Fitting a minibinder to a polyketide cyclase/dehydrase

A surface that mixes oily and charged groups asks two things of a partner: to cover the hydrocarbon closely, and to replace the hydrogen bonds that polar groups lose when water is displaced. This site on a polyketide cyclase/dehydrase from Dermatophilaceae poses that problem, with phenylalanines, methionines and leucines lying near arginine, aspartate and lysine. All structures and binding outcomes described here come from computer prediction rather than experiment.

Target sequence: MAEFSVARSVHIEAPPSRVHDLIDDLRHWEHWSPWNDLDPDMRHHYTGPERGVGARHTWTGNKTAGEGSMEITASSRSEVDLQLVFVRPFPARQRARFDIVPAGGGTDVTWTMTGRQNLVGKLFFVVMRMDKRLGGDFEKGLARLKTLAQS

Starting binder sequence: ESELERMIRQLEFIVDFAEENGVSALDAFYSGYMGAGSSEDDDESSEENRRRQLRKFKSALRFFRRIRDQ

Predicted complex (target, then binder):
């Protein structure tokens, strides 16, 4: 049983606490997440605490945007962990982790996504080039996070 | 359900989804992981690449079905 891992990093000229707050409050994700205009009518539902452990975001979109949820499972000054559950079109369970590290008066952020995959999952990843696609999305989202945090 | 049966069902779902909704719908599985809005794809490569990708999934499906049926 193998695990995939996709990770990207960015340096942000803003305090770690500012960066942490933009990740730890799932409502802020609508302003920086690479999820954007795929379904402009996507529904967002937020439950649990406003931020931190237990905060949960459920999305419901069209056929191609799909449906899923994410929940913060750990949150500290240096780290935010999330459990992701994708319901449709293709069910999957994955974990996301943000490492938030002070660096040279600013912050280094690493966004890592991991999940278990069987042979079909691995085939799907290779055929669809998911490492490049997810990595590119992470780079786009982190660039947006940087702009937002520095504003 | 055995692991082989689960893999066959997963491949059947992928193939059926693409056939019902068109091969470009394979991008929905990509979007469903993070809902990303990446737009760097070429026009020419999208349709032909998706048909080739679907053929690979169909090939894998045939292979696993043969294993099950032995």

The binder has 70 residues and three helices. Its first helix lies against the target's Pro89, Phe90, Leu119 and Val120, its second reaches Phe86, Phe124, Met130 and Arg133, and its third covers Leu123, Val127 and Met128. A long loop joins the second and third. Each mutant is made from the best design so far and compared with it.

The first mutation is tyrosine 33 to glutamate, in the binder's second helix, where the ring rests against the target's Phe86, Phe124 and Met130. The result is a predicted loss, and tyrosine stays. The binder repositions, and the glutamate only grazes the target's Trp35, Trp111 and Leu134. A carboxylate is costly to strip of water and probably a poor substitute for a ring in such nonpolar surroundings.

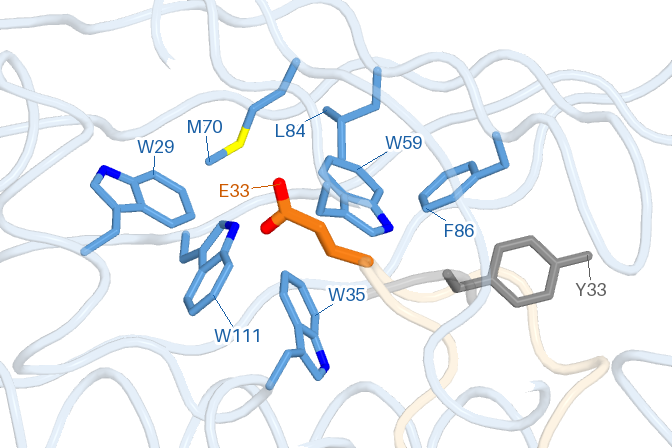
Tyrosine 33 to glutamate near the target's Trp35, Phe86 and Trp111, with the old side chain gray, the new one orange and target residues blue. Dashes in these pictures mark polar contacts in a single prediction; some don't hold up in repeat predictions, and the text doesn't count them.

Alanine 36 to glutamine alters a loop residue in light contact with the target's Pro34, Trp35 and Asp137. Predicted affinity is essentially unchanged, and the mutation is not kept. Glutamine merely brushes the target's Trp35, Leu38 and Asp137, so its extra length seems to find little use.

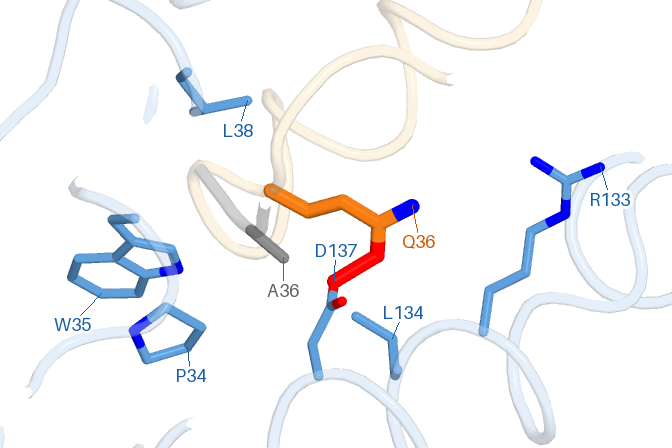
Alanine 36 to glutamine, with the target's Pro34, Trp35, Leu38 and Asp137.

Alanine 36 to valine replaces the same loosely engaged methyl group. This mutation is predicted to strengthen binding, and the mutant becomes the best design so far. Valine nestles against the target's Leu38 while its backbone hydrogen-bonds to Asp137. The binder's Tyr30 also gains hydrogen bonds to the target's Arg133 and Met128 backbone, although binder Leu26 leaves Met128 and binder Asp27 loses its salt bridge to Arg133. A compact, branched hydrocarbon probably suits the neighboring leucine better than a methyl or a flexible amide does.

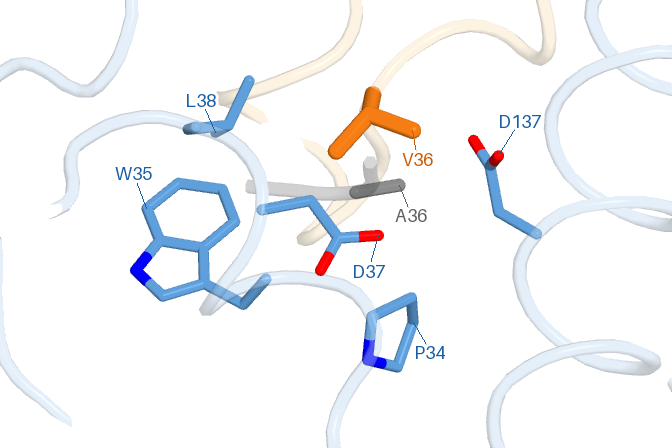
Alanine 36 to valine, with the target's Pro34, Trp35, Leu38 and Asp137.

With Val36 in place, the binder's Tyr33 lies among the target's Phe4, Gln94, Phe125, Met130 and Leu134. The next mutation, tyrosine 33 to glutamine, is disfavored by the calculation and is dropped. The binder settles differently, glutamine meets the target's Trp35, Trp59 and Phe86, and binder Tyr30 loses its new hydrogen bonds. Since a neutral amide also falls short, charge alone is unlikely to explain the glutamate result; the missing ring is the common factor.

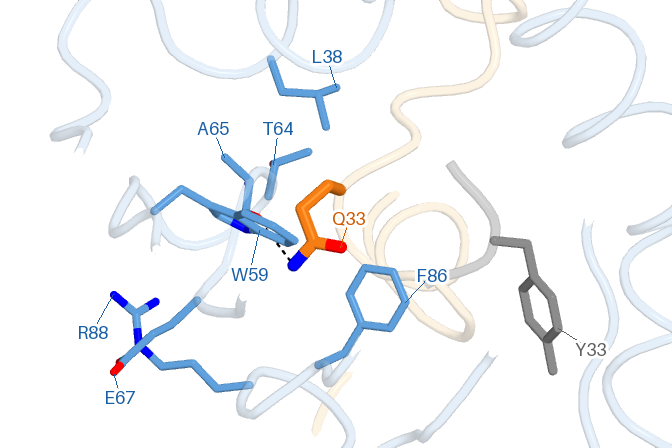
Tyrosine 33 to glutamine near the target's Trp59 and Phe86, with the old binder laid onto the new pose.

Aspartate 42 to phenylalanine changes a loop residue that has no lasting contact with the target. Predicted affinity falls sharply, so aspartate remains. The ring lies against the target's Arg133, but the binder's Tyr30 parts from target Met128 and its Ser31 from target Trp35. A large hydrophobe may disturb this acidic loop, though the contacts do not fully account for so large a loss.

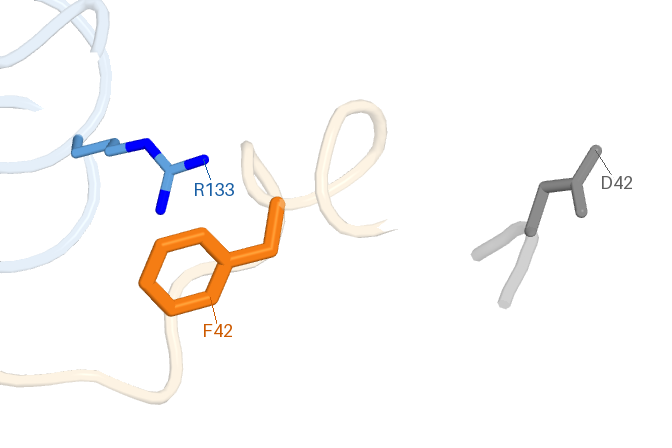
Aspartate 42 to phenylalanine beside the target's Arg133, with the old binder laid onto the new pose.

Glycine 37 to alanine adds a methyl group where the loop's backbone hydrogen-bonds to the target's Arg133 and Asp137. The change is expected to reduce affinity and is set aside. Both bonds disappear, leaving only a glancing contact with Asp137. Glycine permits backbone angles and close approaches that other residues resist, and these bonds may depend on that freedom.

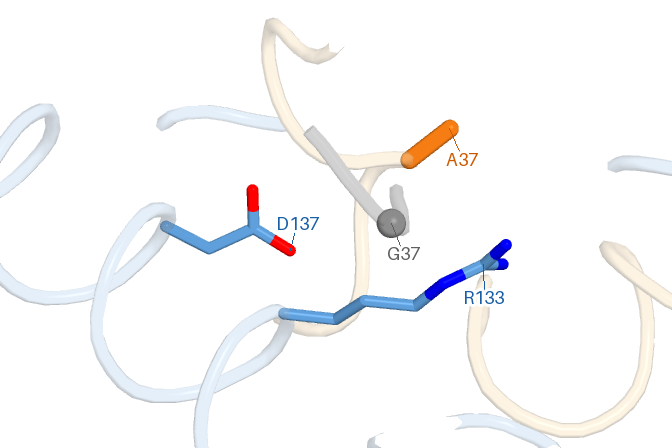
Glycine 37 to alanine, with the target's Arg133 and Asp137.

Glycine 37 to asparagine puts a polar side chain at the same hydrogen-bonding position. It is predicted to weaken binding, and glycine is retained. Asparagine keeps no consistent hold on the target, and the binder's Tyr30 loses touch with target Met128. Polar and nonpolar replacements both forfeit the backbone bonds, which suggests that having a side chain at all is the difficulty.

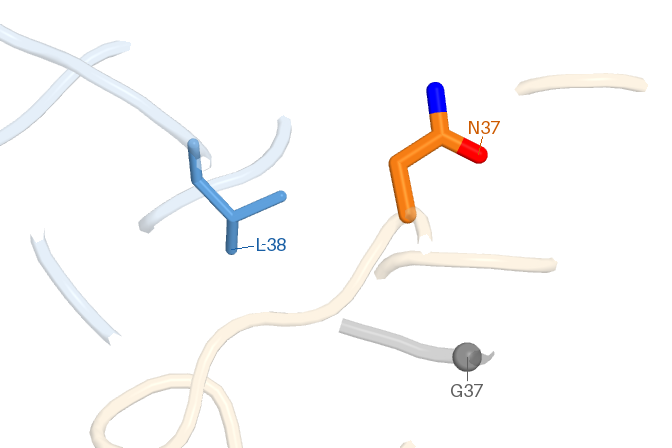
Glycine 37 to asparagine near the target's Leu38, with the old binder laid onto the new pose.

Serine 38 to alanine removes a hydroxyl from the loop, where both side chain and backbone hydrogen-bond to the target's Asp137. The calculation shows no clear preference, and serine stays. Alanine makes only faint contact with the target's Arp133-to-Lys140 stretch, at Arg133, Asp137 and Lys140. The lost bonds apparently contribute little overall, perhaps because water can replace them.

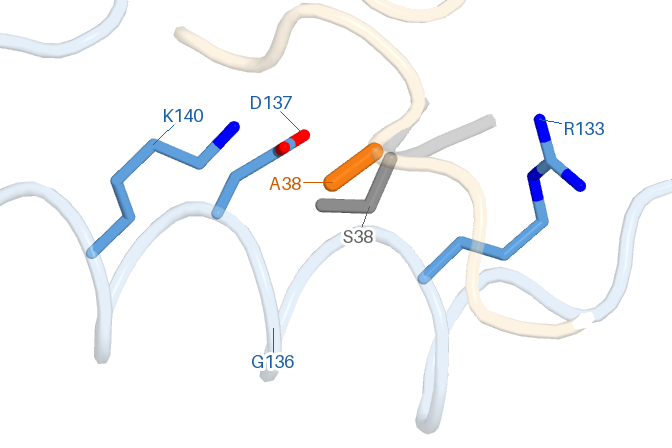
Serine 38 to alanine, with the target's Arg133, Asp137 and Lys140.

Glycine 32 to serine falls in the second helix, where the backbone hydrogen-bonds to the target's Gln94. Predicted affinity rises, and this mutant, carrying Ser32 and Val36, becomes the best design so far. Serine preserves that bond, touches the target's Phe86 and adds a hydrogen bond to the backbone of Phe90. The salt bridge from binder Asp27 to target Arg133 also returns. The small side chain likely fills spare room while supplying a partner for a polar backbone group.

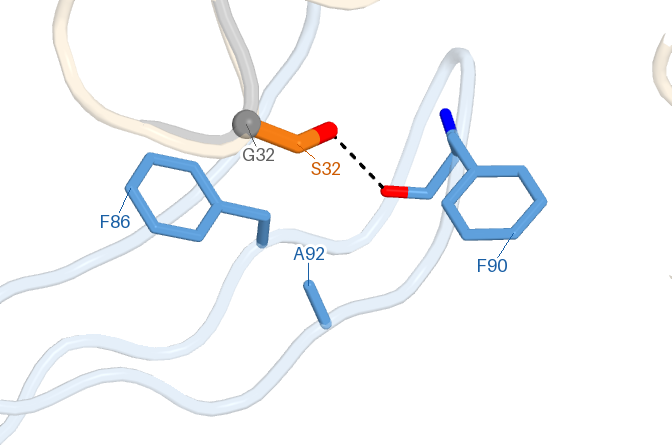
Glycine 32 to serine, with the target's Phe86, Phe90 and Ala92.

Glycine 35 to leucine enlarges a loop residue that skims the target's Trp35, Leu38, Leu134 and Asp137. A large predicted loss follows, and glycine is kept. Leucine presses against the target's Met130 and Asp137, but the binder's Tyr33 loses target Leu134, and its Gly37 and Ser38 lose backbone bonds to target Arg133 and Asp137, respectively. The added bulk appears to push the loop out of position.

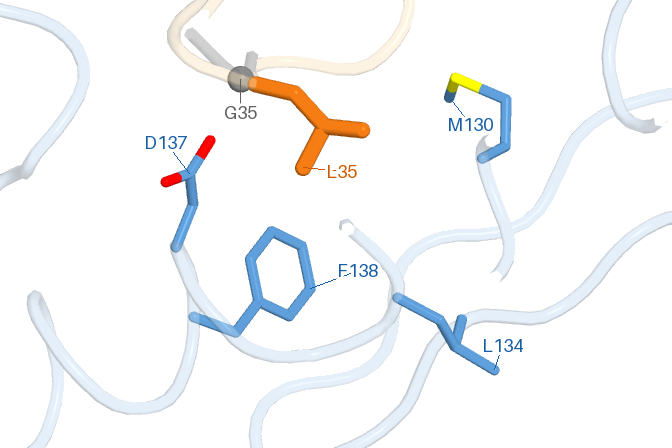
Glycine 35 to leucine, with the target's Met130, Leu134, Asp137 and Phe138.

Arginine 50 to methionine, in the third helix, removes a positive charge lying near the target's likewise positive Arg133. The mutation is strongly disfavored by the calculation and is discarded. No reliable bound arrangement emerges, so the contacts offer no explanation. Relieving repulsion would ordinarily help, but the arginine may also support the binder's own structure.

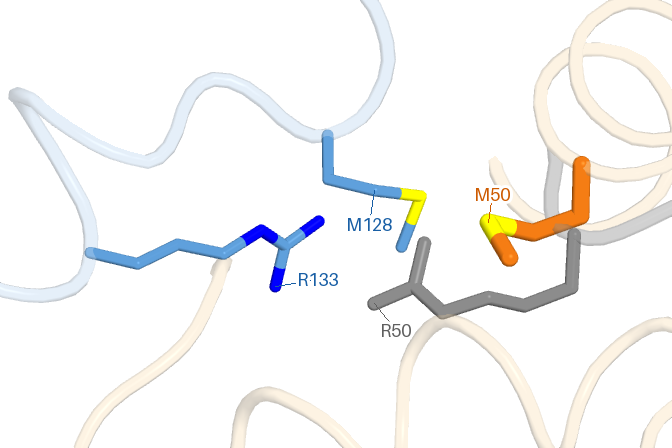
Arginine 50 to methionine, with the target's Met128 and Arg133.

Tyrosine 33 to threonine shortens the second-helix side chain that spans the target's Phe4, Gln94, Phe125, Met130 and Leu134. This is expected to reduce affinity greatly, and tyrosine is retained. Of those partners threonine reaches only Met130 and Leu134, and the binder's Ser32 loses its bond to target Phe90. As with glutamate and glutamine, a smaller polar residue seems unable to fill the space the ring occupies.

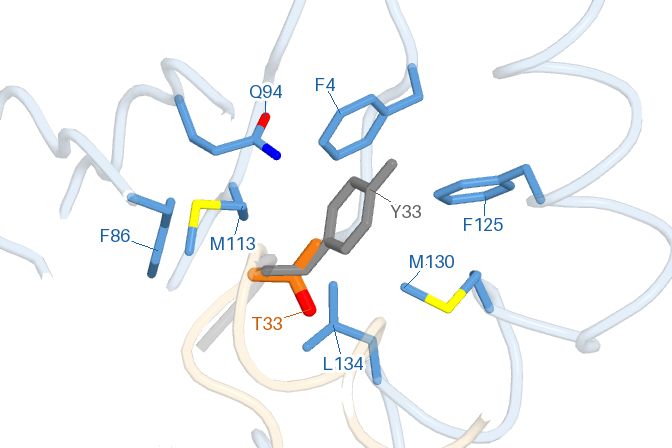
Tyrosine 33 to threonine, with the target's Phe4, Gln94, Phe125, Met130 and Leu134.

Aspartate 43 to glutamate lengthens a loop side chain that makes no persistent contact with the target. Predicted affinity holds level, and the change is not adopted. Glutamate also stays clear of the target, as might be expected when the same charge is kept away from the interface.

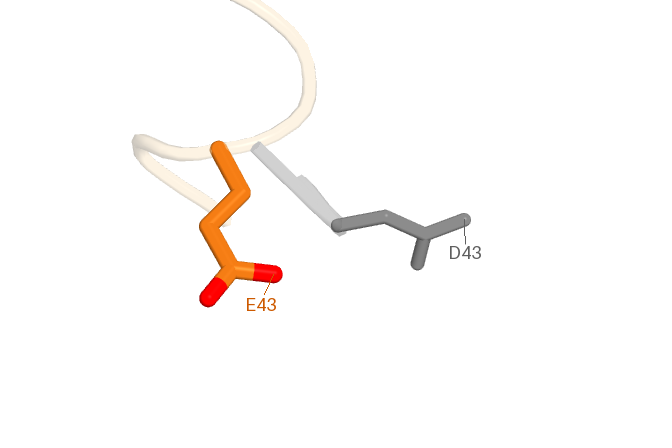
Aspartate 43 to glutamate, with the old binder laid onto the new pose and no target residue close enough to draw.

Tyrosine 30 to leucine affects a second-helix residue that contacts the target's Met128, Met130 and Arg133, hydrogen-bonding to the backbone of the first and to the last. The outcome is a predicted loss, so tyrosine stays. Leucine lies against the target's Met130, Arg133 and Leu134 but makes neither bond, and the binder's Gly37 also loses its bond to Arg133. This mixed patch probably rewards a side chain offering both a broad face and a polar tip.

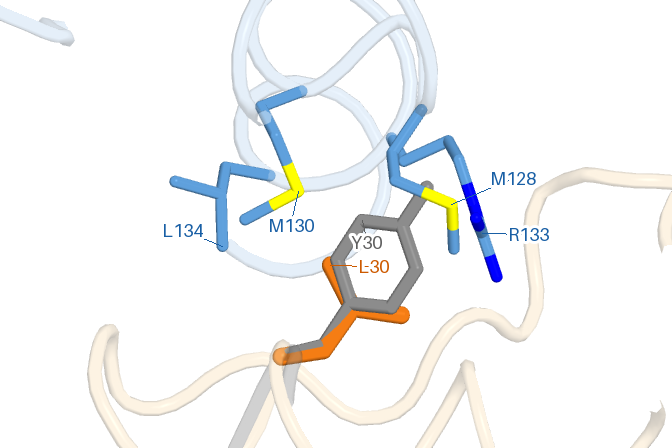
Tyrosine 30 to leucine, with the target's Met128, Met130, Arg133 and Leu134.

Glutamine 10 to leucine, in the first helix, replaces an amide that hydrogen-bonds to the target's Asn118. It is predicted to weaken binding severely and is not carried forward. The complex can no longer be modelled with confidence, leaving no new contacts to interpret. The amide may help align the helix, though one lost bond does not establish the cause.

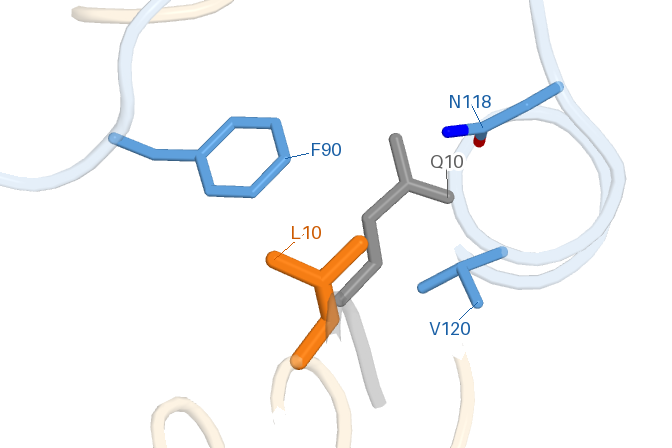
Glutamine 10 to leucine, with the target's Phe90, Asn118 and Val120.

Alanine 60 to leucine enlarges a third-helix residue just within reach of the target's Leu123. Predicted affinity falls steeply, and alanine remains. The new leucine and the binder's Phe64 both meet Leu123, but binder Glu3, Phe13 and Asp27 lose their respective contacts with target Asn118, Pro89 and Arg133. Extra bulk here plausibly pries the other helices from their places.

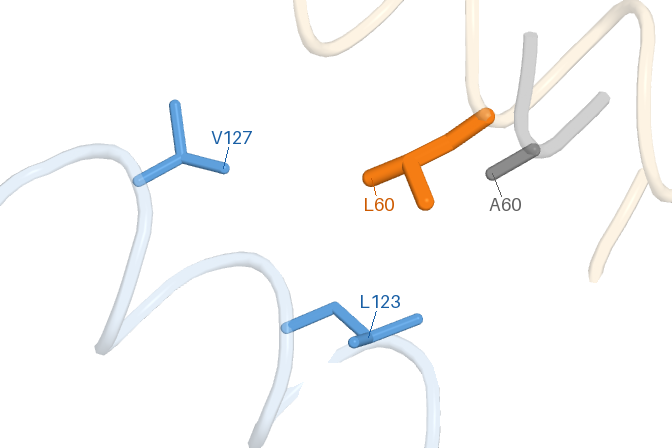
Alanine 60 to leucine, with the target's Leu123 and Val127.

Phenylalanine 29 to leucine exchanges a second-helix ring that sits against the target's Phe90 and Phe124. The mutation is predicted to leave binding about the same, and phenylalanine is kept. Leucine contacts both of those rings, while small gains along the first helix accompany losses along the second. Hydrophobic bulk seems to matter more here than aromatic character.

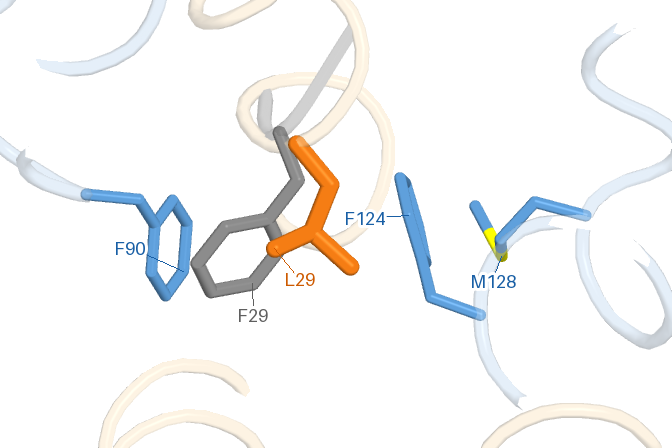
Phenylalanine 29 to leucine, with the target's Phe90, Phe124 and Met128.

Serine 31 to isoleucine changes a second-helix residue that hydrogen-bonds to the backbone of the target's Thr64 and touches Ala65. The calculation disfavors it, and serine stays. Isoleucine meets the target's Thr64 and Pro89 without the hydrogen bond, and the binder moves, separating its Ala28 from Thr64 and its Phe29 from target Phe90. A branched hydrocarbon probably crowds a spot suited to a small hydroxyl.

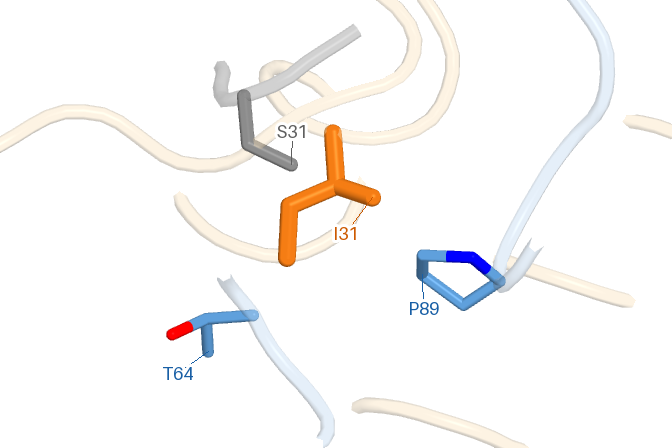
Serine 31 to isoleucine near the target's Thr64 and Pro89, with the old binder laid onto the new pose.

The best design overall carries two mutations, alanine 36 to valine and glycine 32 to serine. It shows a large predicted gain over the starting binder, and its interface is modelled with confidence.

Final binder sequence: ESELERMIRQLEFIVDFAEENGVSALDAFYSSYMGVGSSEDDDESSEENRRRQLRKFKSALRFFRRIRDQ

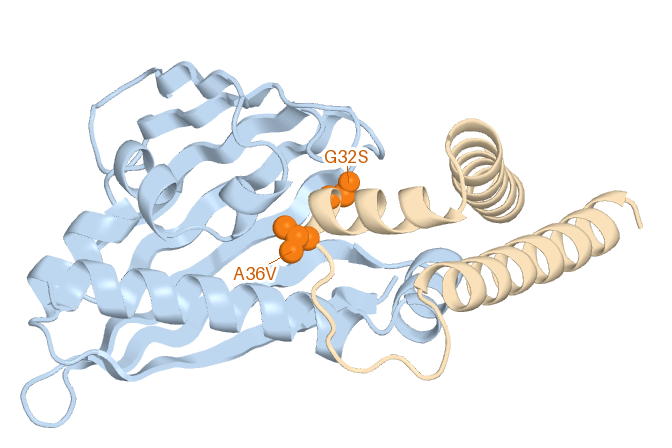
The final complex, with the target pale blue, the binder pale orange and the side chains that differ from the start as orange spheres.

The predictions favor a binder anchored by its second helix and the loop that follows. They prefer tyrosine at 33, among the target's Phe4, Phe125, Met130 and Leu134, and at 30, where it hydrogen-bonds to Met128 and Arg133. Position 29 accepts phenylalanine or leucine against the target's Phe90 and Phe124. Serines at 31 and 32 suit the target backbone at Thr64 and Phe90. In the loop, valine at 36 meets target Leu38, with glycines at 35 and 37 apparently letting the backbone approach Arg133 and Asp137. Binder Gln10 and Arg50 are best retained, for less certain reasons. The binder's Met7, Phe13, Met34 and Phe57 also cover nonpolar target surface, although their contributions are untested.

The calculations disfavor smaller polar residues at 33, side chains at 37, and bulky hydrophobes at 31, 35, 42 and 60, while tolerating the modest changes tried at 38 and 43. On this target, predicted affinity rises with small additions that fit the available space and leave the main anchors in place.